# Shaping a nanobody against a DUF433 domain

A phenylalanine on a helix marks this site on a DUF433 domain-containing protein from a Chloroflexota bacterium. Around it lie other hydrophobic side chains, arginines and acidic residues. The binder is a 124-residue nanobody. All structures and binding outcomes here are computed, and none has been checked by experiment.

Target sequence: MVATAVHEHRYVHEVPGVNGGYPVVRGTRTPVRSIVEIFRQLDDFDRTAAYFSHLSPEQVRDALEYYIVHPERVDEDQRLNQAAWRRLTGR

Starting nanobody: QVQLVESGGGLVQAGGSLKVSCAASGRTFSDYDMAWFRQAPGKEREFVSGISFLGLPLYADSVKGRFTISRDNTKNTVSLQMDSLKPEDTAVYYCAAIHETSLRIRSPDAVDYWGQGTQVTVSS

Structure prediction before any mutation:
């Protein structure tokens, strides 16, 4: 059923060659991972939306809701990004 | 600290309805995602339904279309309306609060505060 396509969001998609194919905000290279991380640090939706000044608050809200519904791809993106960071700093 | 108190459990016949509610006290309720988990004897605690700090409702596949979650941030309550109940819905239902920065509503490991639980029994 079309209604079971829960990965589809108004402002979030995956594009080959952008952020390694992991979720980004449509029309941008901004990863959902980045929005989640900033929200976790600021613990404030309005401040998070202001941080991403190139995005509307609606885009930021949709990215957070996308993660709540579909955490697996974003968690994998986060894991891979952290692993790359550790390789750069691990020695 | 957040304290959670469930109410509304009981015995109901299959096909019936029941509403369970959770009252929260303590720190700012609106900063929490709220969820219901359930545990039947001999089984692990499983996610039933949640509602994010943004108001987004979530449902396990097994209850989708039969259960409705809602929250009232002015009264610090979350409720679960359970319709078309089946014997397999029999369990202790637990209210859970997850801090909004977790964003992991379905995982019991992310829960910061648990209620004591309320028994729901669905007879055939």
């Amino acid at each position: 059923m079309v209604a079971t396509a829960v990965h589809e969001h108004r402002y979030v998609h995956e594009v080959p060659g952008v952020n390694g194919g992991y979720p980004v905000v449509r029309g941008t290279r901004t990863p959902v991972r980045s929005i989640v991380e900033i929200f976790r640090q600021l613990d404030d939706f309005d401040r998070t939306a202001a941080y991403f000044s190139h995005l509307s608050p609606e885009q930021v809200r949709d990215a957070l809701e996308y993660y709540i519904v579909h955490p697996e791809r974003v968690d994998e993106d986060q894991r891979l990004n952290q692993a790359a960071w550790r390789r750069l700093t691990g020695r | 600290q957040v304290q959670l108190v469930e109410s509304g459990g009981g015995l109901v016949q299959a096909g019936g309805s029941l509403k369970v509610s959770c009252a929260a006290s303590g720190r700012t309720f609106s900063d929490y995602d709220m969820a219901w988990f359930r545990q039947a004897p001999g089984k692990e605690r499983e996610f039933v339904s949640g509602i994010s700090f943004l108001g987004l409702p979530l449902y396990a596949d097994s209850v989708k279309g039969r259960f409705t979650i809602s929250r009232d941030n002015t009264k610090n309550t979350v409720s679960l309306q359970m319709d078309s109940l089946k014997p397999e819905d029999t369990a202790v239902y637990y209210c859970a609060a997850i801090h909004e920065t977790s964003l992991r509503i379905r995982s019991p490991d992310a829960v910061d505060y648990w209620g004591q639980g309320t028994q729901v029994t669905v007879s055939s």

Numbering runs sequentially along each chain, without an antibody scheme. In the nanobody's CDR2 loop, Phe53 rests on target Phe39, Leu54 on Arg61, and Leu56 and Leu58 on Ile68. In CDR3, the backbones of Thr101 and Ser102 hydrogen-bond to target Arg40, while Leu103 lies against Phe39, Tyr67 and Ile68. Each round alters the running best, initially this starting design.

## Round 1: p.Ile105Val

The predicted annotation for p.Ile105Val is strongly affinity-reducing. Ile105 in CDR3 packs against target Ile68, and valine is one carbon shorter. The variant has no reliable pose, which suggests that the starting interface can spare little hydrophobic contact. The starting design stays.

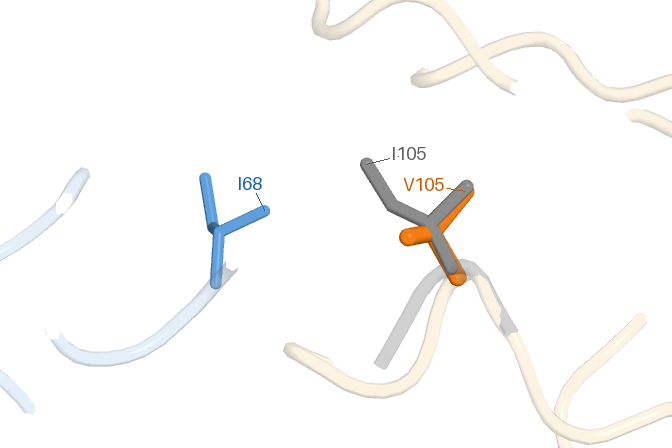
The p.Ile105Val change near target Ile68, overlaid on the earlier pose, with the old side chain gray, the new one orange and target residues blue. Dashes in these pictures mark polar contacts in a single prediction; the text follows the consensus of the predictions, so the two can differ.

## Round 2: p.Glu100Lys + p.Ile105Val

The p.Glu100Lys + p.Ile105Val variant is built from the running best and is predicted to be the stronger binder. Glu100 in CDR3 touches target Phe39 but holds a negative charge near Asp43. Lys100 packs against both, while Val105 only grazes Ile68. Since valine alone does badly, the credit goes to lysine, probably for replacing repulsion with attraction. Both changes are carried forward.

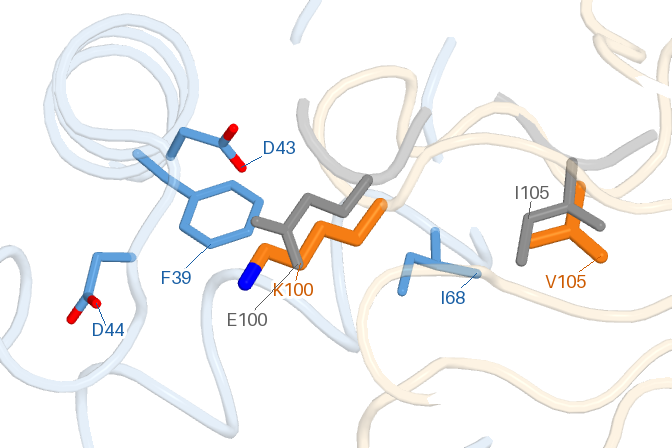
The p.Glu100Lys and p.Ile105Val changes with target Phe39, Asp43, Asp44 and Ile68.

## Round 3: p.Leu54Thr + p.Leu56Ile + p.Ser102Asn + p.Leu103Asp

This variant's predicted grip on the target is far looser than before, and no dependable pose emerges. In the running best, nanobody Leu103 sits among target Val36, Phe39, Tyr67 and Ile68. Burying aspartate there would be costly, but the changes facing Arg61, Glu65 and Arg40 could also contribute.

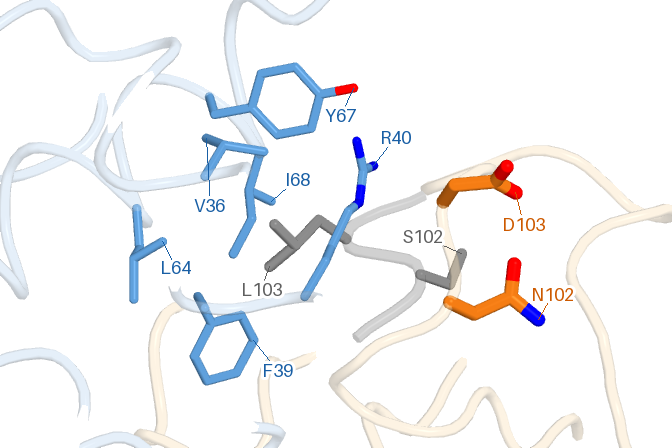
The p.Leu103Asp and p.Ser102Asn changes, overlaid on the earlier pose, near target Val36, Phe39, Arg40, Tyr67 and Ile68.

## Round 4: p.Leu56Arg + p.Pro57Tyr

The pair p.Leu56Arg + p.Pro57Tyr is a predicted loss for binding. Arg56 forms salt bridges with target Glu8 and Glu65 but gives up leucine's packing on Val6 and Ile68. Tyr57 finds no steady partner, and nanobody Arg106 loses its hydrogen bond to the target's Val69 backbone. The salt bridges apparently cannot repay these losses.

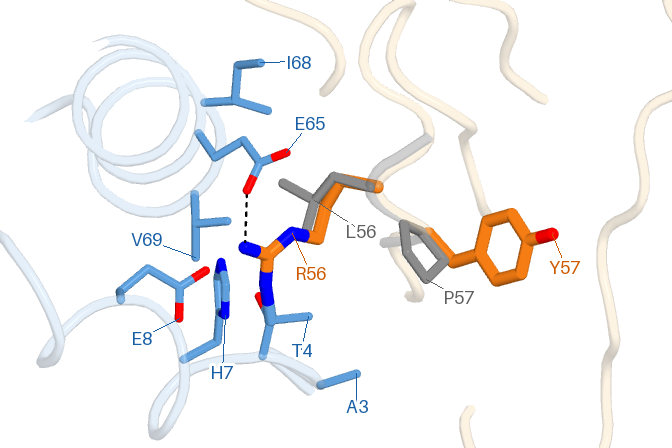
The p.Leu56Arg and p.Pro57Tyr changes near target Glu8, Glu65, Ile68 and Val69.

## Round 5: p.Leu54Gly + p.Leu56Pro

The computed annotation for p.Leu54Gly + p.Leu56Pro is affinity-reducing. The nanobody docks differently: Gly54 leaves target Arg61 and brushes Gln78, Arg79 and Gln82, while Pro56 meets Glu37 and Gln82. Removing both leucines and altering backbone flexibility probably deprives CDR2 of its original fit.

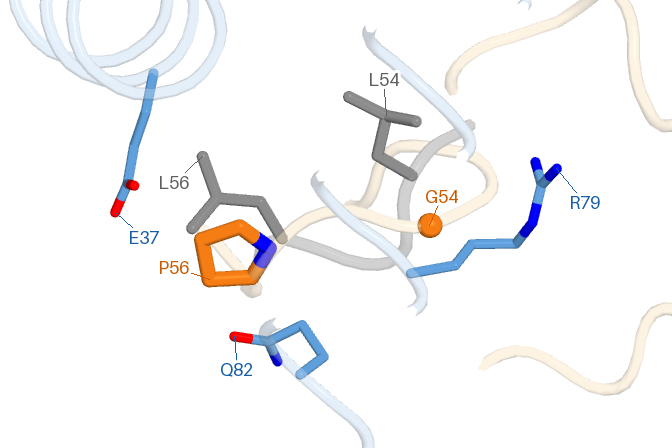
The p.Leu56Pro and p.Leu54Gly changes near target Glu37, Arg79 and Gln82, with the old binder overlaid on the new pose.

## Round 6: p.Ser52Asn + p.Val105Phe

Built from the running best, the p.Ser52Asn + p.Val105Phe variant is expected to be much the weaker binder. Nanobody Ser52 and Val105 both skim target Ile68, and enlarging them leaves no convincing pose. Crowding is plausible, though neither change is tested alone.

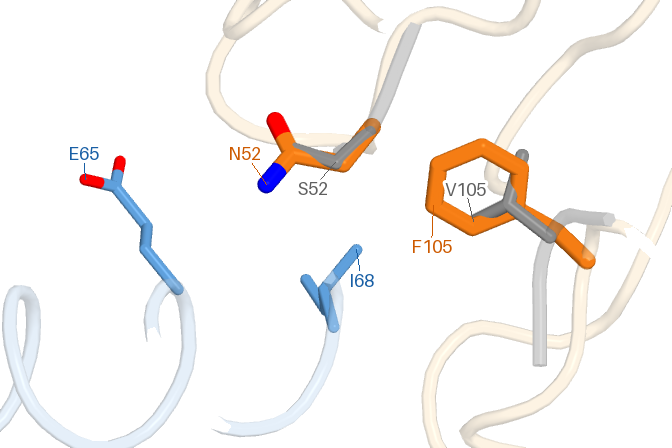
The p.Val105Phe and p.Ser52Asn changes, overlaid on the earlier pose, near target Glu65 and Ile68.

## Round 7: p.Leu56Ile

The p.Leu56Ile variant's modelled grip is looser than before. Ile56 keeps the contact with target Glu65 but loses Val6 and Ile68. The pose shifts, bringing nanobody Leu58 against Val69. Isoleucine matches leucine in size but branches nearer the backbone, so shape seems to matter here.

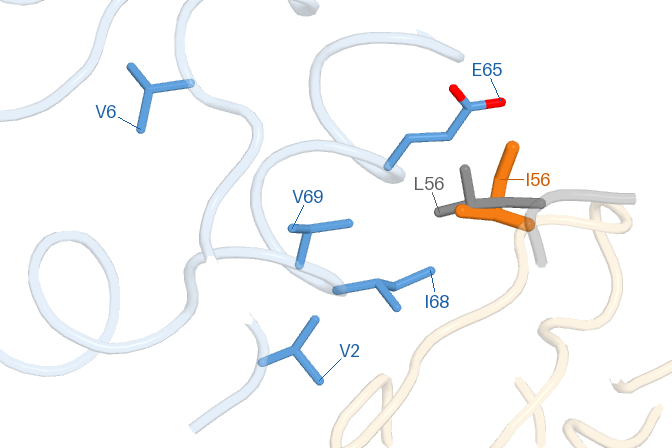
The p.Leu56Ile change near target Val6, Glu65, Ile68 and Val69.

## Round 8: p.Leu54Lys + p.Ser102Gln + p.Leu103Trp + p.Val105Trp

Together these changes are a large predicted loss for binding, with no trustworthy pose. Lysine would bring positive charge toward target Arg61, glutamine adds bulk near Arg40, and the tryptophans may overfill the space around Ile68. Any of these could be responsible.

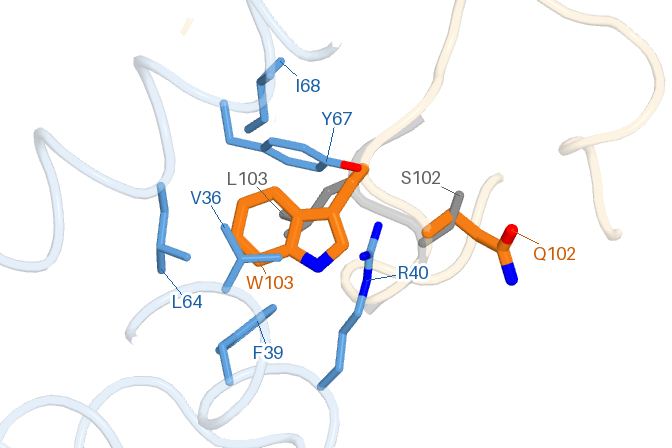
The p.Leu103Trp and p.Ser102Gln changes, overlaid on the earlier pose, near target Phe39, Arg40, Tyr67 and Ile68.

## Round 9: p.Leu56Glu + p.Thr101Val

The predicted annotation for p.Leu56Glu + p.Thr101Val is strongly affinity-reducing. In a different pose, Glu56 hydrogen-bonds to target Gln82, and Val101 trades threonine's contacts with Arg40 and Asp43 for Tyr67 and Pro71. In the old pose, glutamate would face Glu65, a repulsion that may help drive the move.

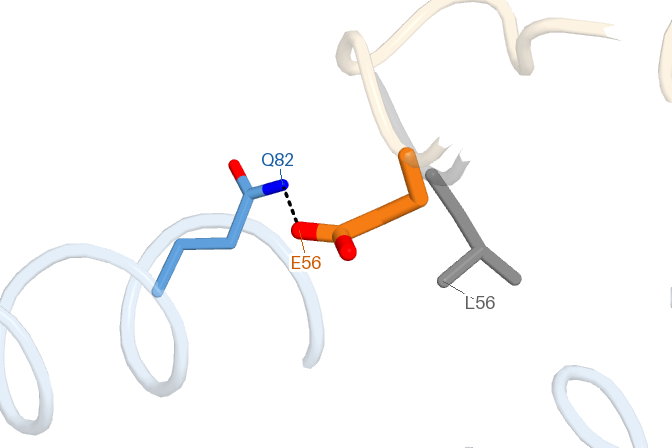
The p.Leu56Glu change near target Gln82, with the old binder overlaid on the new pose.

## Round 10: p.Lys100Tyr

The p.Lys100Tyr variant, made from the running best, is modelled as by far the weaker binder. Lys100 lies against target Phe39 and Asp43, whereas tyrosine yields no settled pose. A ring might suit Phe39, but it removes the positive charge and flexibility that appear valuable beside Asp43.

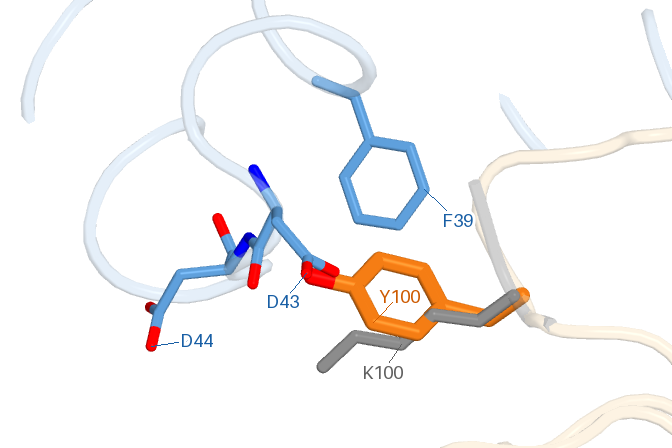
The p.Lys100Tyr change, overlaid on the earlier pose, near target Phe39, Asp43 and Asp44.

## Round 11: p.Phe53Pro + p.Leu58Pro + p.Ser102Thr + p.Arg106His

This variant's expected grip is much looser than before, and it cannot be placed reliably. The prolines remove side chains that cover target Phe39 and Ile68 and may distort CDR2. Threonine adds a branch near Arg40, and histidine may be too short to reach the Val69 backbone. Their effects cannot be separated.

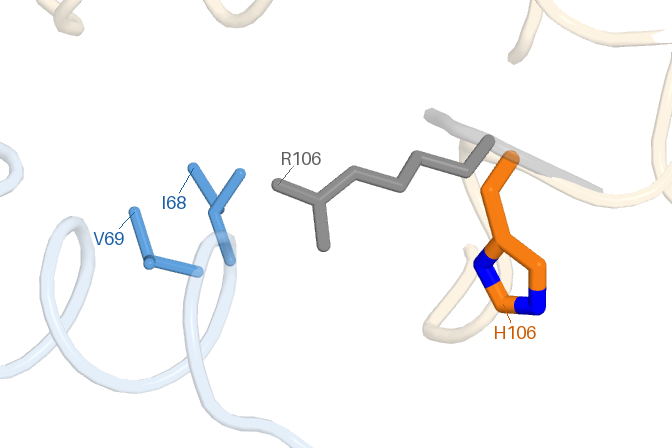
The p.Arg106His change, overlaid on the earlier pose, near target Ile68 and Val69.

## Round 12: p.Gly55Leu + p.Leu103Glu

The pair p.Gly55Leu + p.Leu103Glu is a large computed loss for binding, leaving the pose unresolved. Glutamate, like aspartate earlier, would put a charge in the hydrophobic patch around target Phe39. Nanobody Gly55 has no steady target contact, but replacing it could strain the CDR2 loop.

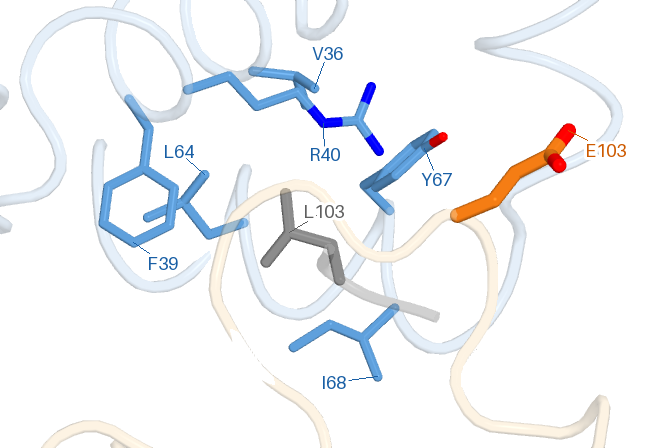
The p.Leu103Glu change, overlaid on the earlier pose, near target Val36, Phe39, Tyr67 and Ile68.

## Round 13: p.Leu54Tyr + p.Gly55Ser + p.Leu58Asp + p.Thr101Asp

The modelled annotation for this set is strongly affinity-reducing, and no credible pose is found. Asp58 would set a charge against target Ile68, and Asp101 would bring like charge near Asp43. Both look unfavorable, although the changes at 54 and 55 may also disturb the fit at Arg61.

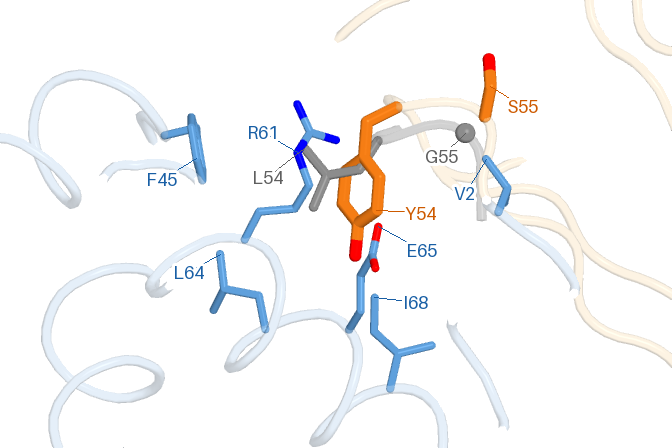
The p.Leu54Tyr and p.Gly55Ser changes, overlaid on the earlier pose, near target Phe45, Arg61, Leu64 and Glu65.

## Round 14: p.Asp33His + p.Leu54Met + p.Ser107Asp + p.Asp109Gly

Derived from the running best, this variant is predicted to be the stronger binder. His33 in CDR1 gains a faint contact with target Ile68. Met54 still packs on Arg61, though the backbone hydrogen bond that Leu54 makes there is gone. Nanobody positions 107 and 109 have no steady target contact before or after. These contacts do not explain the gain, and no single change can claim it. All four are carried forward.

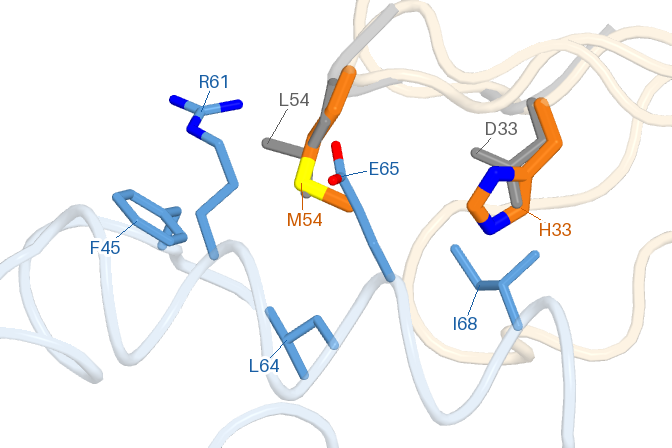
The p.Leu54Met and p.Asp33His changes near target Phe45, Arg61, Glu65 and Ile68.

## Round 15: p.Phe53Tyr + p.Leu58Phe + p.Thr101Ala + p.Val105Ile

This variant's computed grip is far looser than before, with no clear pose. Tyrosine adds a hydroxyl near target Phe39, phenylalanine and isoleucine add bulk at Ile68, and alanine shortens the side chain lying against Arg40 and Asp43. Individually modest changes may add up, but the cause remains open.

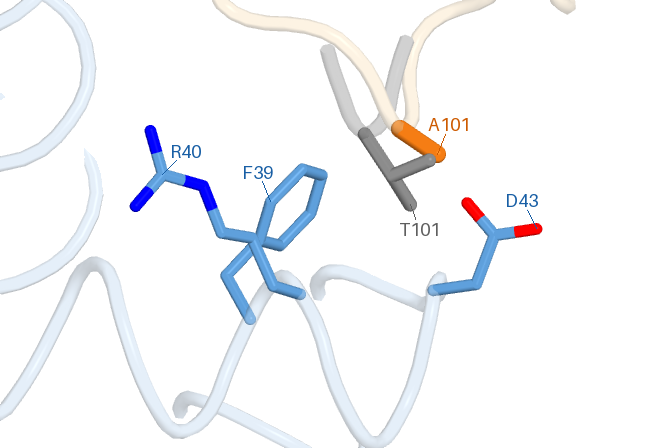
The p.Thr101Ala change near target Phe39, Arg40 and Asp43.

## Round 16: p.His99Tyr

The change p.His99Tyr is a predicted gain for binding. His99 in CDR3 only brushes target Asp43, whereas Tyr99 packs against it and forms a hydrogen bond. Tyrosine's longer reach and hydroxyl probably suit the carboxylate. Nanobody Thr101 also gains contact with Phe39, and Lys100 in this design forms a salt bridge with Asp43 and a hydrogen bond to its backbone. The variant becomes the running best.

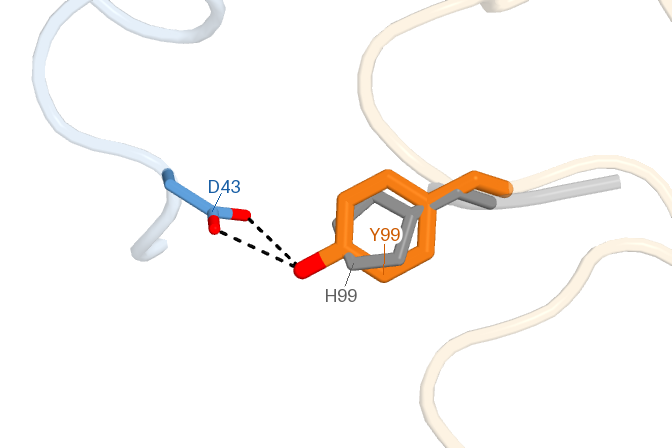
The p.His99Tyr change beside target Asp43.

## Round 17: p.Ser52Asp + p.Tyr99Pro + p.Lys100Gly + p.Leu103Tyr

The predicted annotation for this set is strongly affinity-reducing, and the pose is undetermined. Proline and glycine remove the side chains that bond to target Asp43, a likely cost. Asp52 and Tyr103 also bring polar groups toward Ile68, so the blame cannot be assigned to one change.

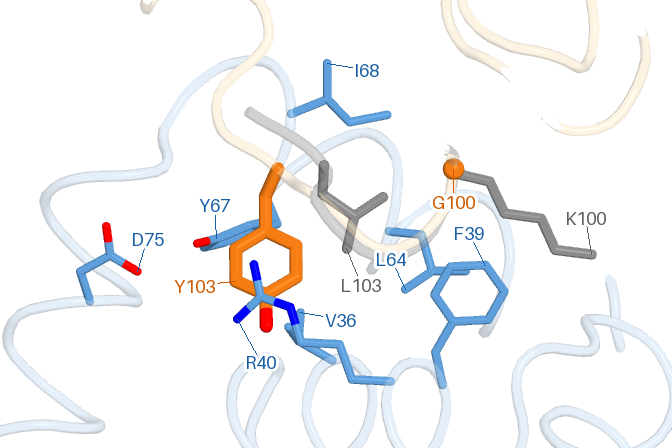
The p.Leu103Tyr and p.Lys100Gly changes, overlaid on the earlier pose, near target Val36, Phe39, Tyr67 and Ile68.

## The resulting design

The best design overall comes from round 16 and carries p.Asp33His + p.Leu54Met + p.His99Tyr + p.Glu100Lys + p.Ile105Val + p.Ser107Asp + p.Asp109Gly. It is predicted to bind far better than the start, although confidence in its interface is only moderate.

Final nanobody: QVQLVESGGGLVQAGGSLKVSCAASGRTFSDYHMAWFRQAPGKEREFVSGISFMGLPLYADSVKGRFTISRDNTKNTVSLQMDSLKPEDTAVYYCAAIYKTSLRVRDPGAVDYWGQGTQVTVSS

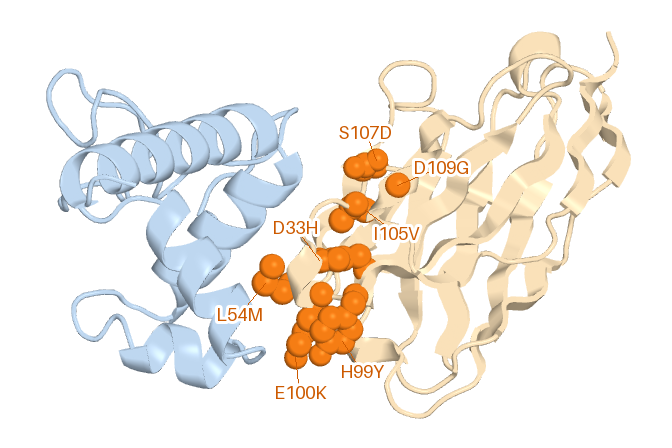
The final complex, with the target pale blue, the binder pale orange and side chains that differ from the start shown as orange spheres.

## What this target wants

The predictions most clearly favor complementing target Asp43, with lysine at nanobody position 100 for charge and tyrosine at 99 for hydrogen bonding. They also favor keeping Thr101 and Ser102, whose backbones engage target Arg40, and Arg106, which reaches the Val69 backbone.

The rest of the modelled interface is largely nonpolar. Nanobody Leu103 covers target Val36, Phe39, Tyr67 and Ile68, while Phe53 meets Phe39 and Leu58 meets Ile68. Leucine or methionine at 54 lies along Arg61, and leucine is preferred even to isoleucine at 56, beside Glu65.

The predictions disfavor acidic residues facing Asp43 or Glu65, charges or large rings in the hydrophobic patch, and prolines at the contacting positions of CDR2. These cautions rest mostly on combined changes, so they are less certain than the preferences at 56, 99 and 100.